Researcher: A tryptophan sits on a strand of the target site, near a run of small residues and an acidic loop. The target is the PH domain of rat Rho GTPase-activating protein 20, and the design is an 83-residue minibinder.

Target sequence: LLIDGPVELKRGLQRQERHLFLFNDLFVSAKIKYNNNFKIKNKVKLADMWTASCVDEVGEGNTNALKSFVLGWPTVNFVATFSSPEQKDKWLSLLQRYIALE

Starting design: EFLEVYITVDKPSGDSVVFSIQIRDGKKVLMFVEAYFIKKKKKAKLKKIHFFAQSDASKEEKKKLKEIAKKYVKEFKKYLLKQ

Predicted starting complex, target first:
């Protein structure tokens, strides 16, 4: 286990609170249940994943660009938002590193 | 070499429309774009647009991809106005 923690995953306007787990070659997203149980929602090989960072934002309103990046695998694109820019950078760095090793 | 463009339209509630574009070169995603519209009657307003690219993309590559995406967003706005 390289890192785990909470994230907001957004697809379109649909928002989901998840707990993520990153292993050397595997990514897991889970929903937190009562009694600290997890329900696995996605289990994905890093070889099938990709990331992308915000390079520009135009429009009104509050922006989460400093705390967000795009996380995807076949058929799915999520905007992942973390609690801080530091957590975002940590997750993005680890994902980019271990995806590249595949 | 041909780029593939995948388009998704989501209408989660009322007047909101989310227009998303994924530009690919084979399995590699070059850019993801999310455009947020409000559509009321014969008016459509682009509220926000986000551009996401690979961190290793060159400045010129990012500019090219953004122009492609903006073209699709503009055409989608025209489509919304005709409805």
């Amino acid at each position: 286990l390289l890192i785990d923690g909470p994230v907001e995953l957004k697809r379109g306007l649909q928002r989901q609170e998840r707990h993520l787990f990153l292993f050397n070659d595997l990514f897991v997203s889970a929903k937190i249940k009562y009694n600290n149980n997890f329900k696995i929602k996605n289990k994905v090989k890093l070889a099938d994943m990709w990331t992308a960072s915000c390079v520009d934002e135009v429009g009104e309103g509050n922006t989460n660009a400093l705390k967000s990046f795009v996380l995807g695998w076949p058929t799915v694109n999520f905007v992942a938002t973390f609690s801080s820019p530091e957590q975002k950078d940590k997750w993005l760095s680890l994902l980019q590193r271990y995806i590249a090793l595949e | 070499e041909f780029l593939e463009v995948y388009i998704t339209v989501d209408k989660p509630s009322g007047d909101s429309v989310v227009f998303s574009i994924q530009i690919r070169d084979g399995k590699k995603v070059l850019m993801f774009v999310e455009a947020y519209f409000i559509k009321k009657k014969k008016k459509a307003k682009l509220k926000k647009i986000h551009f996401f690219a690979q961190s290793d993309a060159s400045k010129e590559e990012k500019k090219k991809l953004k122009e492609i995406a903006k073209k699709y967003v503009k055409e989608f706005k025209k489509y919304l106005l005709k409805q």

Modeller: Every structure and outcome here is computed, and none comes from an experiment. That tryptophan is the target's Trp50. The binder's fourth strand initially pairs with the target backbone between Ser53 and Val58, while other binder strands meet Trp50 and the loop at Gly12 and Leu13.

Researcher: What happens in the first round, with Val18Ala/Val29Pro/Phe52Trp?

Modeller: The modelled interface improves greatly, and this becomes the working design. Binder Trp52 keeps the phenylalanine's contacts with target Ala52, Ser53, Cys54, Val70 and Val79, and also reaches Ser68 and Phe69. Binder Ala18 still meets target Gly12 and Leu13, and Pro29 still meets Trp50. The larger ring plausibly covers a mostly nonpolar patch more fully, but the three swaps share the credit.

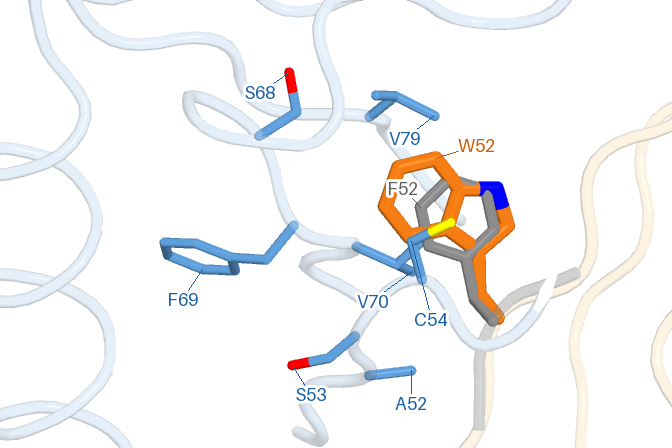
Phe52Trp beside target Ala52, Ser53, Cys54, Ser68, Phe69, Val70 and Val79, with the old side chain gray, the new one orange and the target's residues blue. In every panel, a dashed line is a polar contact in that particular model; the description keeps to bonds found in a majority of the models.

Researcher: What about Phe51Leu, next door?

Modeller: That is a poorer predicted binder, so Phe51 stays. Either residue makes backbone hydrogen bonds with target Val55 and Asp56 and rests against Asp56. Binder His50 and Lys66 even gain hydrogen bonds to the target, so the contacts don't explain the decline.

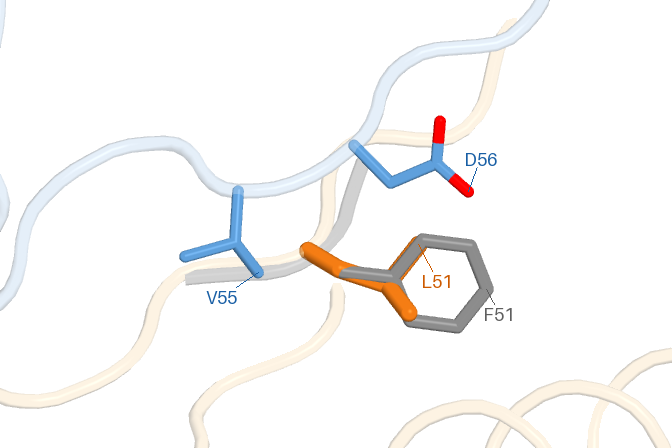
Phe51Leu with target Val55 and Asp56.

Researcher: How does Lys48Asn fare?

Modeller: It is favored by the calculation and joins the working design. The lysine had a salt bridge to target Glu57, a hydrogen bond to Thr63 and contact with Glu60. The shorter, neutral asparagine lies against Gly59 instead, while binder His50 gains a hydrogen bond to Glu57. Why that exchange helps is unclear.

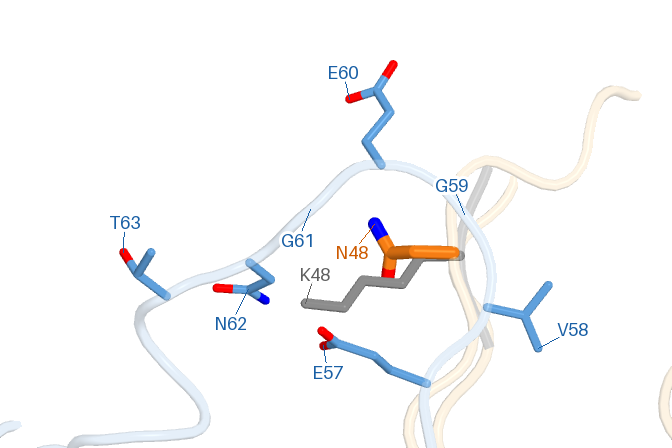
Lys48Asn beside the target stretch from Glu57 to Thr63.

Researcher: And Phe32Lys/Glu34Gly/Tyr36Trp, along the binder's third strand?

Modeller: These are predicted to impair binding severely, and are dropped. No reliable bound arrangement emerges. Binder Phe32 had nestled among target Trp50, Val70 and Asn77, Glu34 had grazed Gly12 and Val79, and Tyr36 had hydrogen-bonded to Lys10 and the Gly12 backbone. A charge on a largely nonpolar patch could be costly, as could a flexible glycine in a strand, but the effects can't be separated.

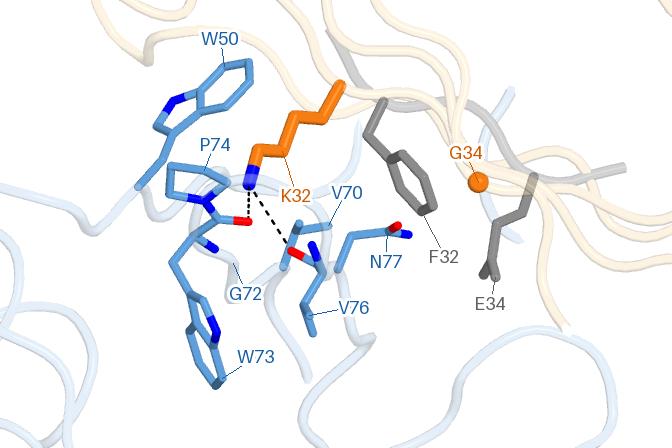
Phe32Lys and Glu34Gly, with target residues including Trp50, Val70 and Asn77.

Researcher: What does Trp52Thr do?

Modeller: Alone, it makes a far poorer predicted binder, with no trustworthy placement on the target, and Trp52 is kept. Threonine suits strands but is probably much too small to span the surface from target Ala52 and Cys54 across to Val70 and Val79. Both aromatic residues tried here cover that ground.

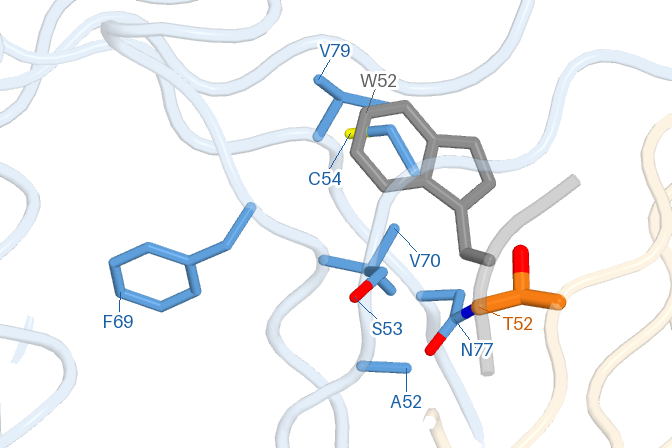
Trp52Thr with target residues including Ala52, Cys54, Val70 and Val79.

Researcher: What if Phe51Leu returns, now alongside Asn48?

Modeller: This time it is strongly disfavored by the calculation, and Phe51 again stays. The backbone bonds to target Val55 and Asp56 survive, and binder Ile49 adds contact with Val58. The ring may support the strand in a way leucine can't, though the contacts don't show it.

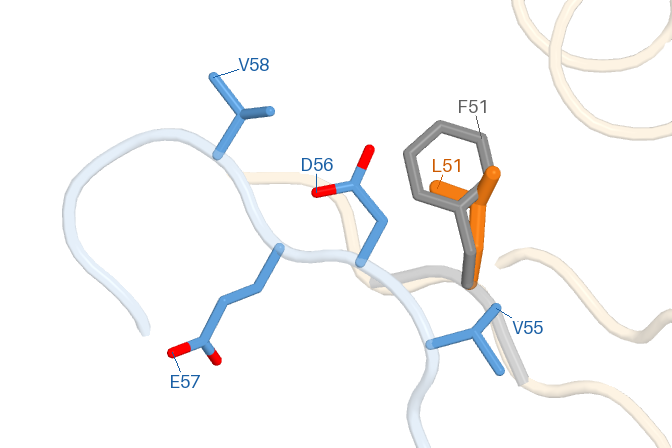
Phe51Leu with target Val55, Asp56, Glu57 and Val58.

Researcher: How about Ala53Val/Lys62Glu/Lys66Arg, involving the binder's helix too?

Modeller: The modelled interface deteriorates sharply, so none is carried forward. Yet binder position 53 still pairs with target Ser53, positions 53 and 62 still touch Val55, and Arg66 preserves the salt bridge to Asp56. Valine might crowd the strand junction, or glutamate might be unwelcome near an acidic stretch of the target. The contacts settle neither possibility.

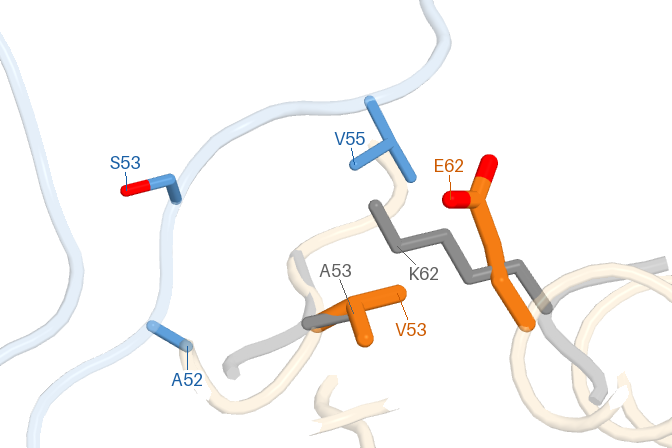
Ala53Val and Lys62Glu with target Ala52, Ser53 and Val55.

Researcher: What comes of Ser16Thr/Phe51Pro/Ser55Ala?

Modeller: A much poorer predicted binder, which has no dependable docked position and is set aside. Binder Ser16 had touched target Leu13, and Ser55 had only brushed Gln96. Proline is the likeliest culprit, though it isn't isolated: it lacks the amide hydrogen that Phe51 can donate when pairing with target Val55 and Asp56.

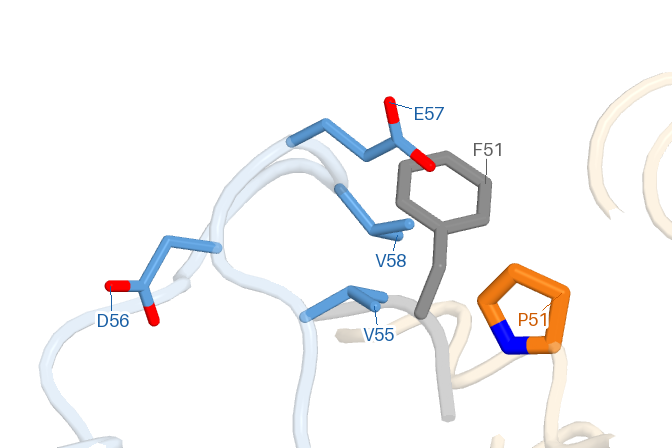
Phe51Pro beside the target strand from Val55 to Val58.

Researcher: And Phe32Pro by itself?

Modeller: It is predicted to impair binding greatly, so the working design keeps Phe32. Proline touches target Val70 and Ala52 but gives up the phenylalanine's contacts with Trp50 and Asn77. Binder Gln54 loses Trp50 as well. The smaller ring probably leaves this patch underfilled, and may distort the binder's strand.

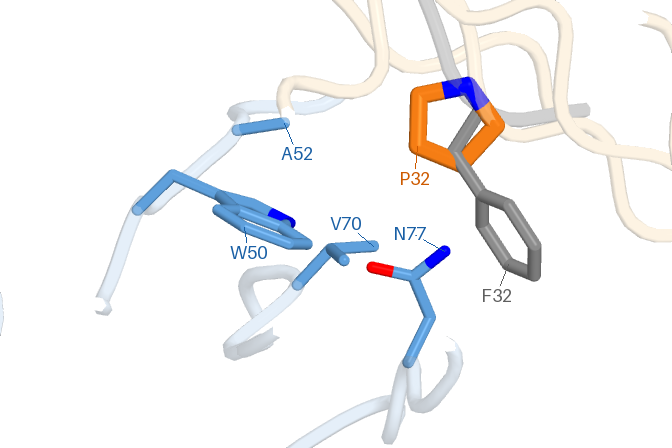
Phe32Pro with target Trp50, Ala52, Val70 and Asn77.

Researcher: Where does Ala18Ser/Pro29Asp/Phe32Arg/Ile49Leu lead?

Modeller: The calculation heavily disfavors it, and it is discarded. No convincing complex forms. Binder Ala18 had met target Gly12 and Leu13, and Ile49 had paired with Val58. Pro29 and Phe32 both lay against target Trp50, so two nonpolar partners of that ring become charged at once. That is a plausible cause, although any of the four swaps could contribute.

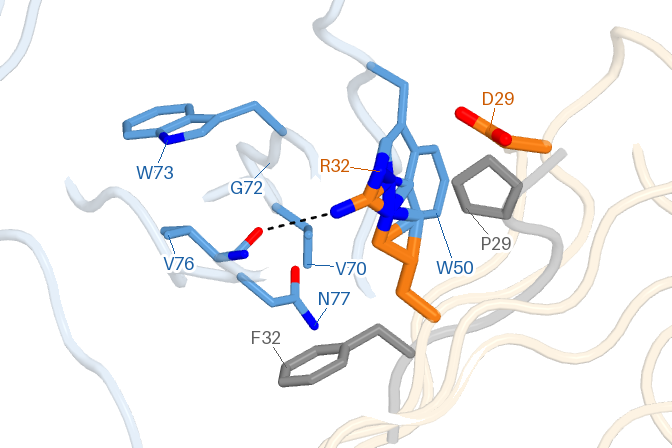
Phe32Arg and Pro29Asp, with target residues including Trp50, Val70 and Asn77.

Researcher: What is the outcome of His50Leu on the binder?

Modeller: It is predicted to improve binding, and enters the working design. Leucine gives up the histidine's hydrogen bond to target Glu57 but stays against that residue, and binder Lys47 gains contact with Glu60. Glutamate has a nonpolar stem, which leucine may cover well enough to outweigh an exposed hydrogen bond.

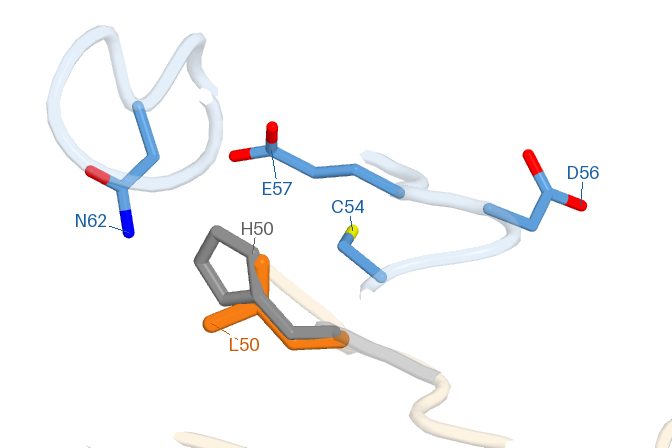
His50Leu with target Cys54, Asp56, Glu57 and Asn62.

Researcher: What about Ala53Gly?

Modeller: The result is a far poorer predicted binder, with no credible binding position, so Ala53 remains. The alanine had paired with the target's Ser53 backbone and touched Val55. Glycine could make the same backbone bonds, so the missing methyl group and added flexibility are the likely costs.

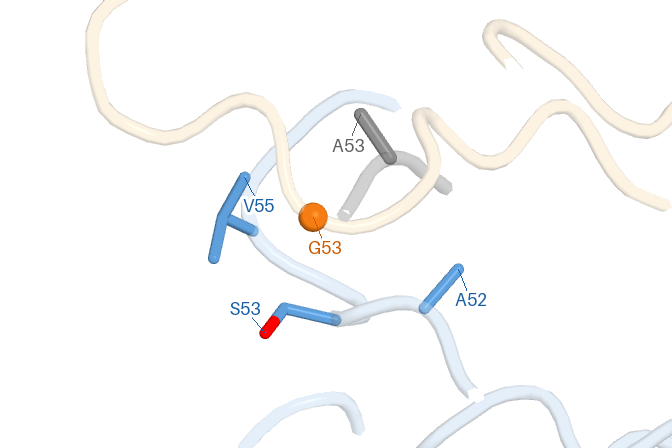
Ala53Gly with target Ala52, Ser53 and Val55.

Researcher: How does the round with Lys11Gly/Gln22Tyr/Met31Trp/Leu50Phe turn out?

Modeller: The modelled interface deteriorates badly, and the swaps are left behind. Binder Tyr22 touches target Trp50 and Asn77 but loses the glutamine's hydrogen bond to Asn77. Binder Trp31 finds no lasting partner where methionine had skimmed Trp50 and Val55. Position 11 still grazes target Leu13, and binder Phe50 extends from Glu57 to Thr63. Three bulkier rings may fit poorly together, but no single swap can be blamed.

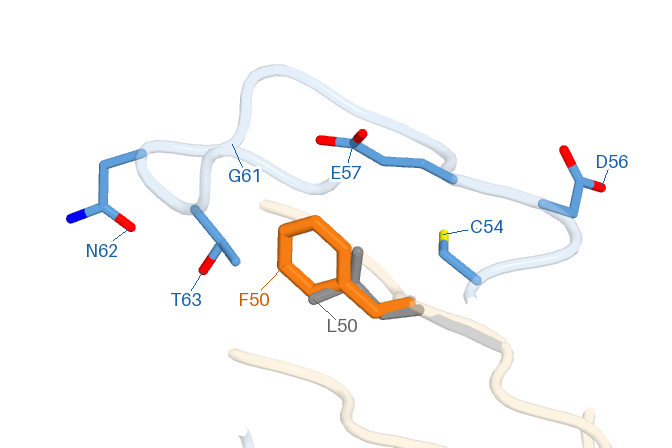
Leu50Phe with target residues including Glu57 and Thr63.

Researcher: And Gln54Ala?

Modeller: Predicted binding is essentially unchanged, and Gln54 stays. Either residue in this binder loop touches target Trp50, suggesting that the glutamine's amide adds little.

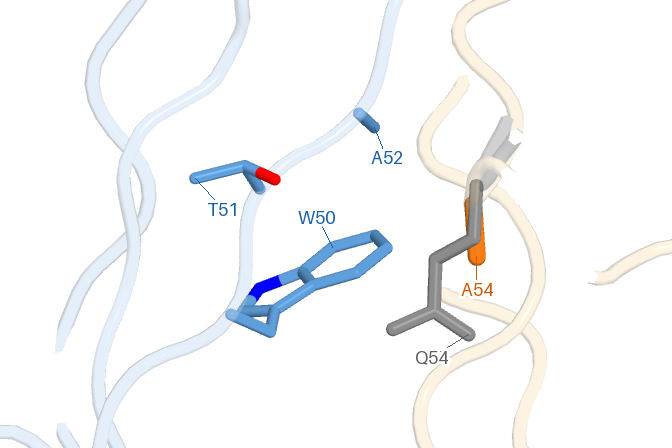
Gln54Ala with target Trp50, Thr51 and Ala52.

Researcher: What does Lys47His change?

Modeller: The calculation rates it about the same, so it isn't adopted. Histidine loses the lysine's salt bridge to target Glu60, but keeps the backbone pairing and adds a hydrogen bond to that residue's backbone. One interaction may offset the other.

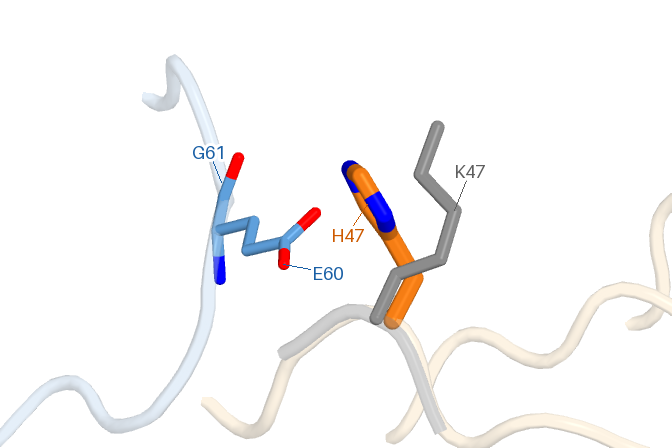
Lys47His with target Glu60 and Gly61.

Researcher: What happens with Lys11Gln/Lys47Arg/Asn48Lys/Lys62Ile?

Modeller: This is a better predicted binder and becomes the working design. Binder Arg47 retains the backbone pairing and salt bridge with target Glu60. The restored Lys48 trades contact with Gly59 for a salt bridge to Glu57 and hydrogen bonds to Thr63 and the Glu60 backbone. Binder Ile62 offers target Val55 a fully nonpolar neighbor, while Gln11 slips away from Leu13. The chemistry looks complementary, but asparagine was favored at 48 earlier, so the lysine may depend on its new surroundings or simply be carried by the other swaps.

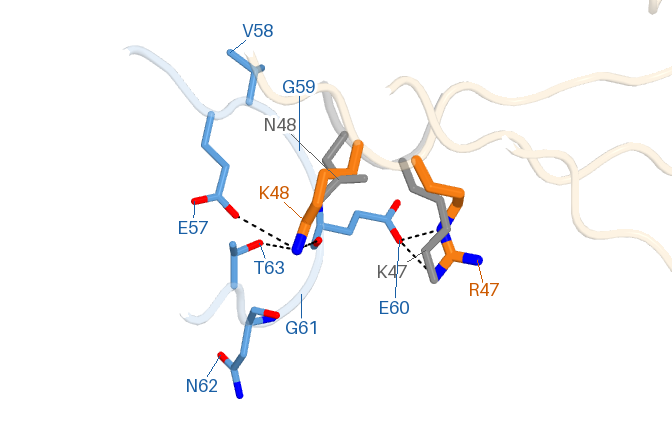
Asn48Lys and Lys47Arg beside the target stretch from Glu57 to Thr63.

Researcher: How about Tyr36Phe?

Modeller: The modelled interface holds roughly level, and Tyr36 is retained. Without the hydroxyl, the ring loses its hydrogen bond and contact with target Lys10 but still touches Leu13. Binder Glu34 forms a salt bridge to Lys10, which may compensate.

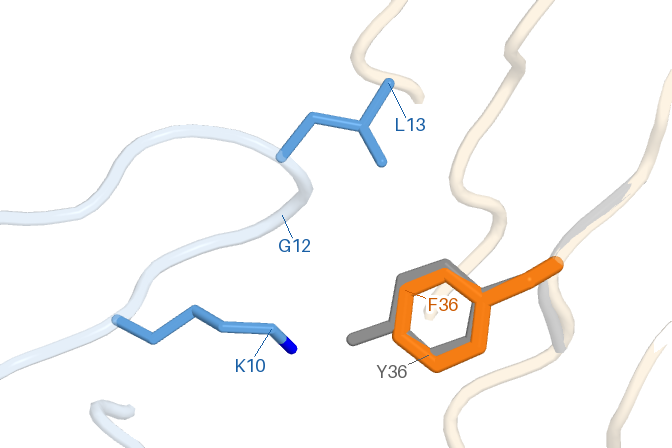
Tyr36Phe with target Lys10, Gly12 and Leu13.

Researcher: And Phe19Leu/Gln54Ala/Ser55Pro?

Modeller: They make little difference to predicted binding and aren't kept. Binder position 19 has no persistent target contact either way, and Ala54 still meets target Trp50. Binder Pro55 brushes target Thr51 as well as Gln96, which serine also skimmed.

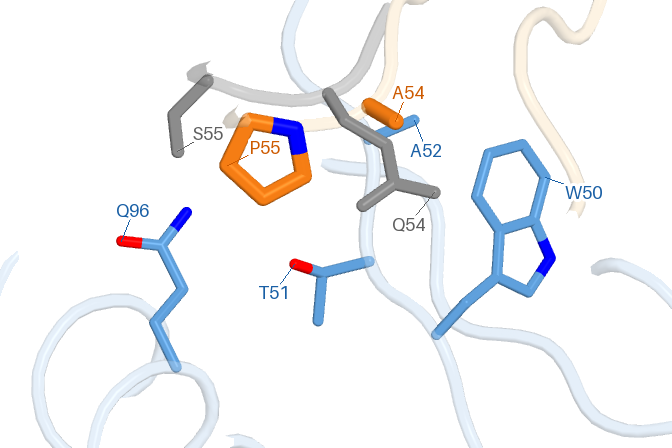
Gln54Ala and Ser55Pro with target Trp50, Thr51, Ala52 and Gln96.

Researcher: Which design comes out best overall?

Modeller: The one carrying Lys11Gln/Val18Ala/Val29Pro/Lys47Arg/His50Leu/Phe52Trp/Lys62Ile, with position 48 back at its original lysine. It is a far better predicted binder than the start, and its interface is modelled with confidence.

Final design: EFLEVYITVDQPSGDSVAFSIQIRDGKKPLMFVEAYFIKKKKKAKLRKILFWAQSDASKEEIKKLKEIAKKYVKEFKKYLLKQ

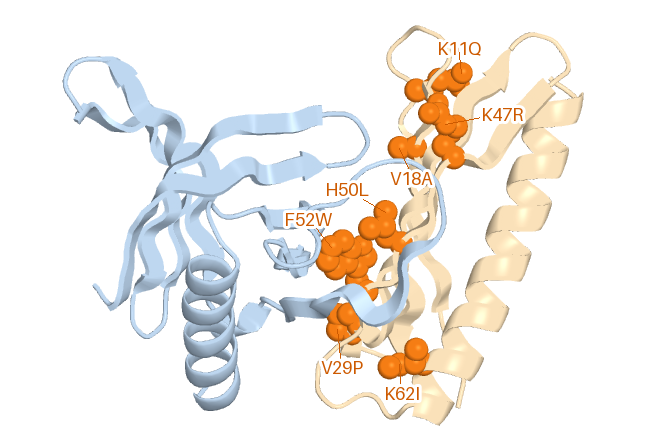
The whole final complex, with the target pale blue, the binder pale orange and the side chains that differ from the start as orange spheres.

Researcher: So what does this target want from a binder?

Modeller: The predictions favor a strand, binder residues 47 to 53, that pairs with the target backbone from Ser53 to Glu60. On it they favor a large aromatic at 52, tryptophan in the best design, over the patch around target Cys54, Val70 and Val79. They prefer phenylalanine to leucine at 51, alanine to glycine at 53, and leucine to histidine at 50, against target Glu57.

Around target Trp50, the favored designs keep binder Phe32 and a nonpolar residue at 29, with Gln22 hydrogen-bonding to target Asn77. In the best design, binder Ile62 meets target Val55, and Lys45, Arg47, Lys48 and Lys66 answer the target's acidic Asp56, Glu57 and Glu60, although the salt bridges from 47 and 48 appear dispensable. Binder positions 36, 54 and 55 tolerate the modest changes seen in the later rounds.

The calculation argues against shrinking binder residues 52 or 53 and against proline at 32. With less certainty, because those swaps came in groups, it also disfavors proline at 51 and charges at 29 or 32, facing the target's tryptophan.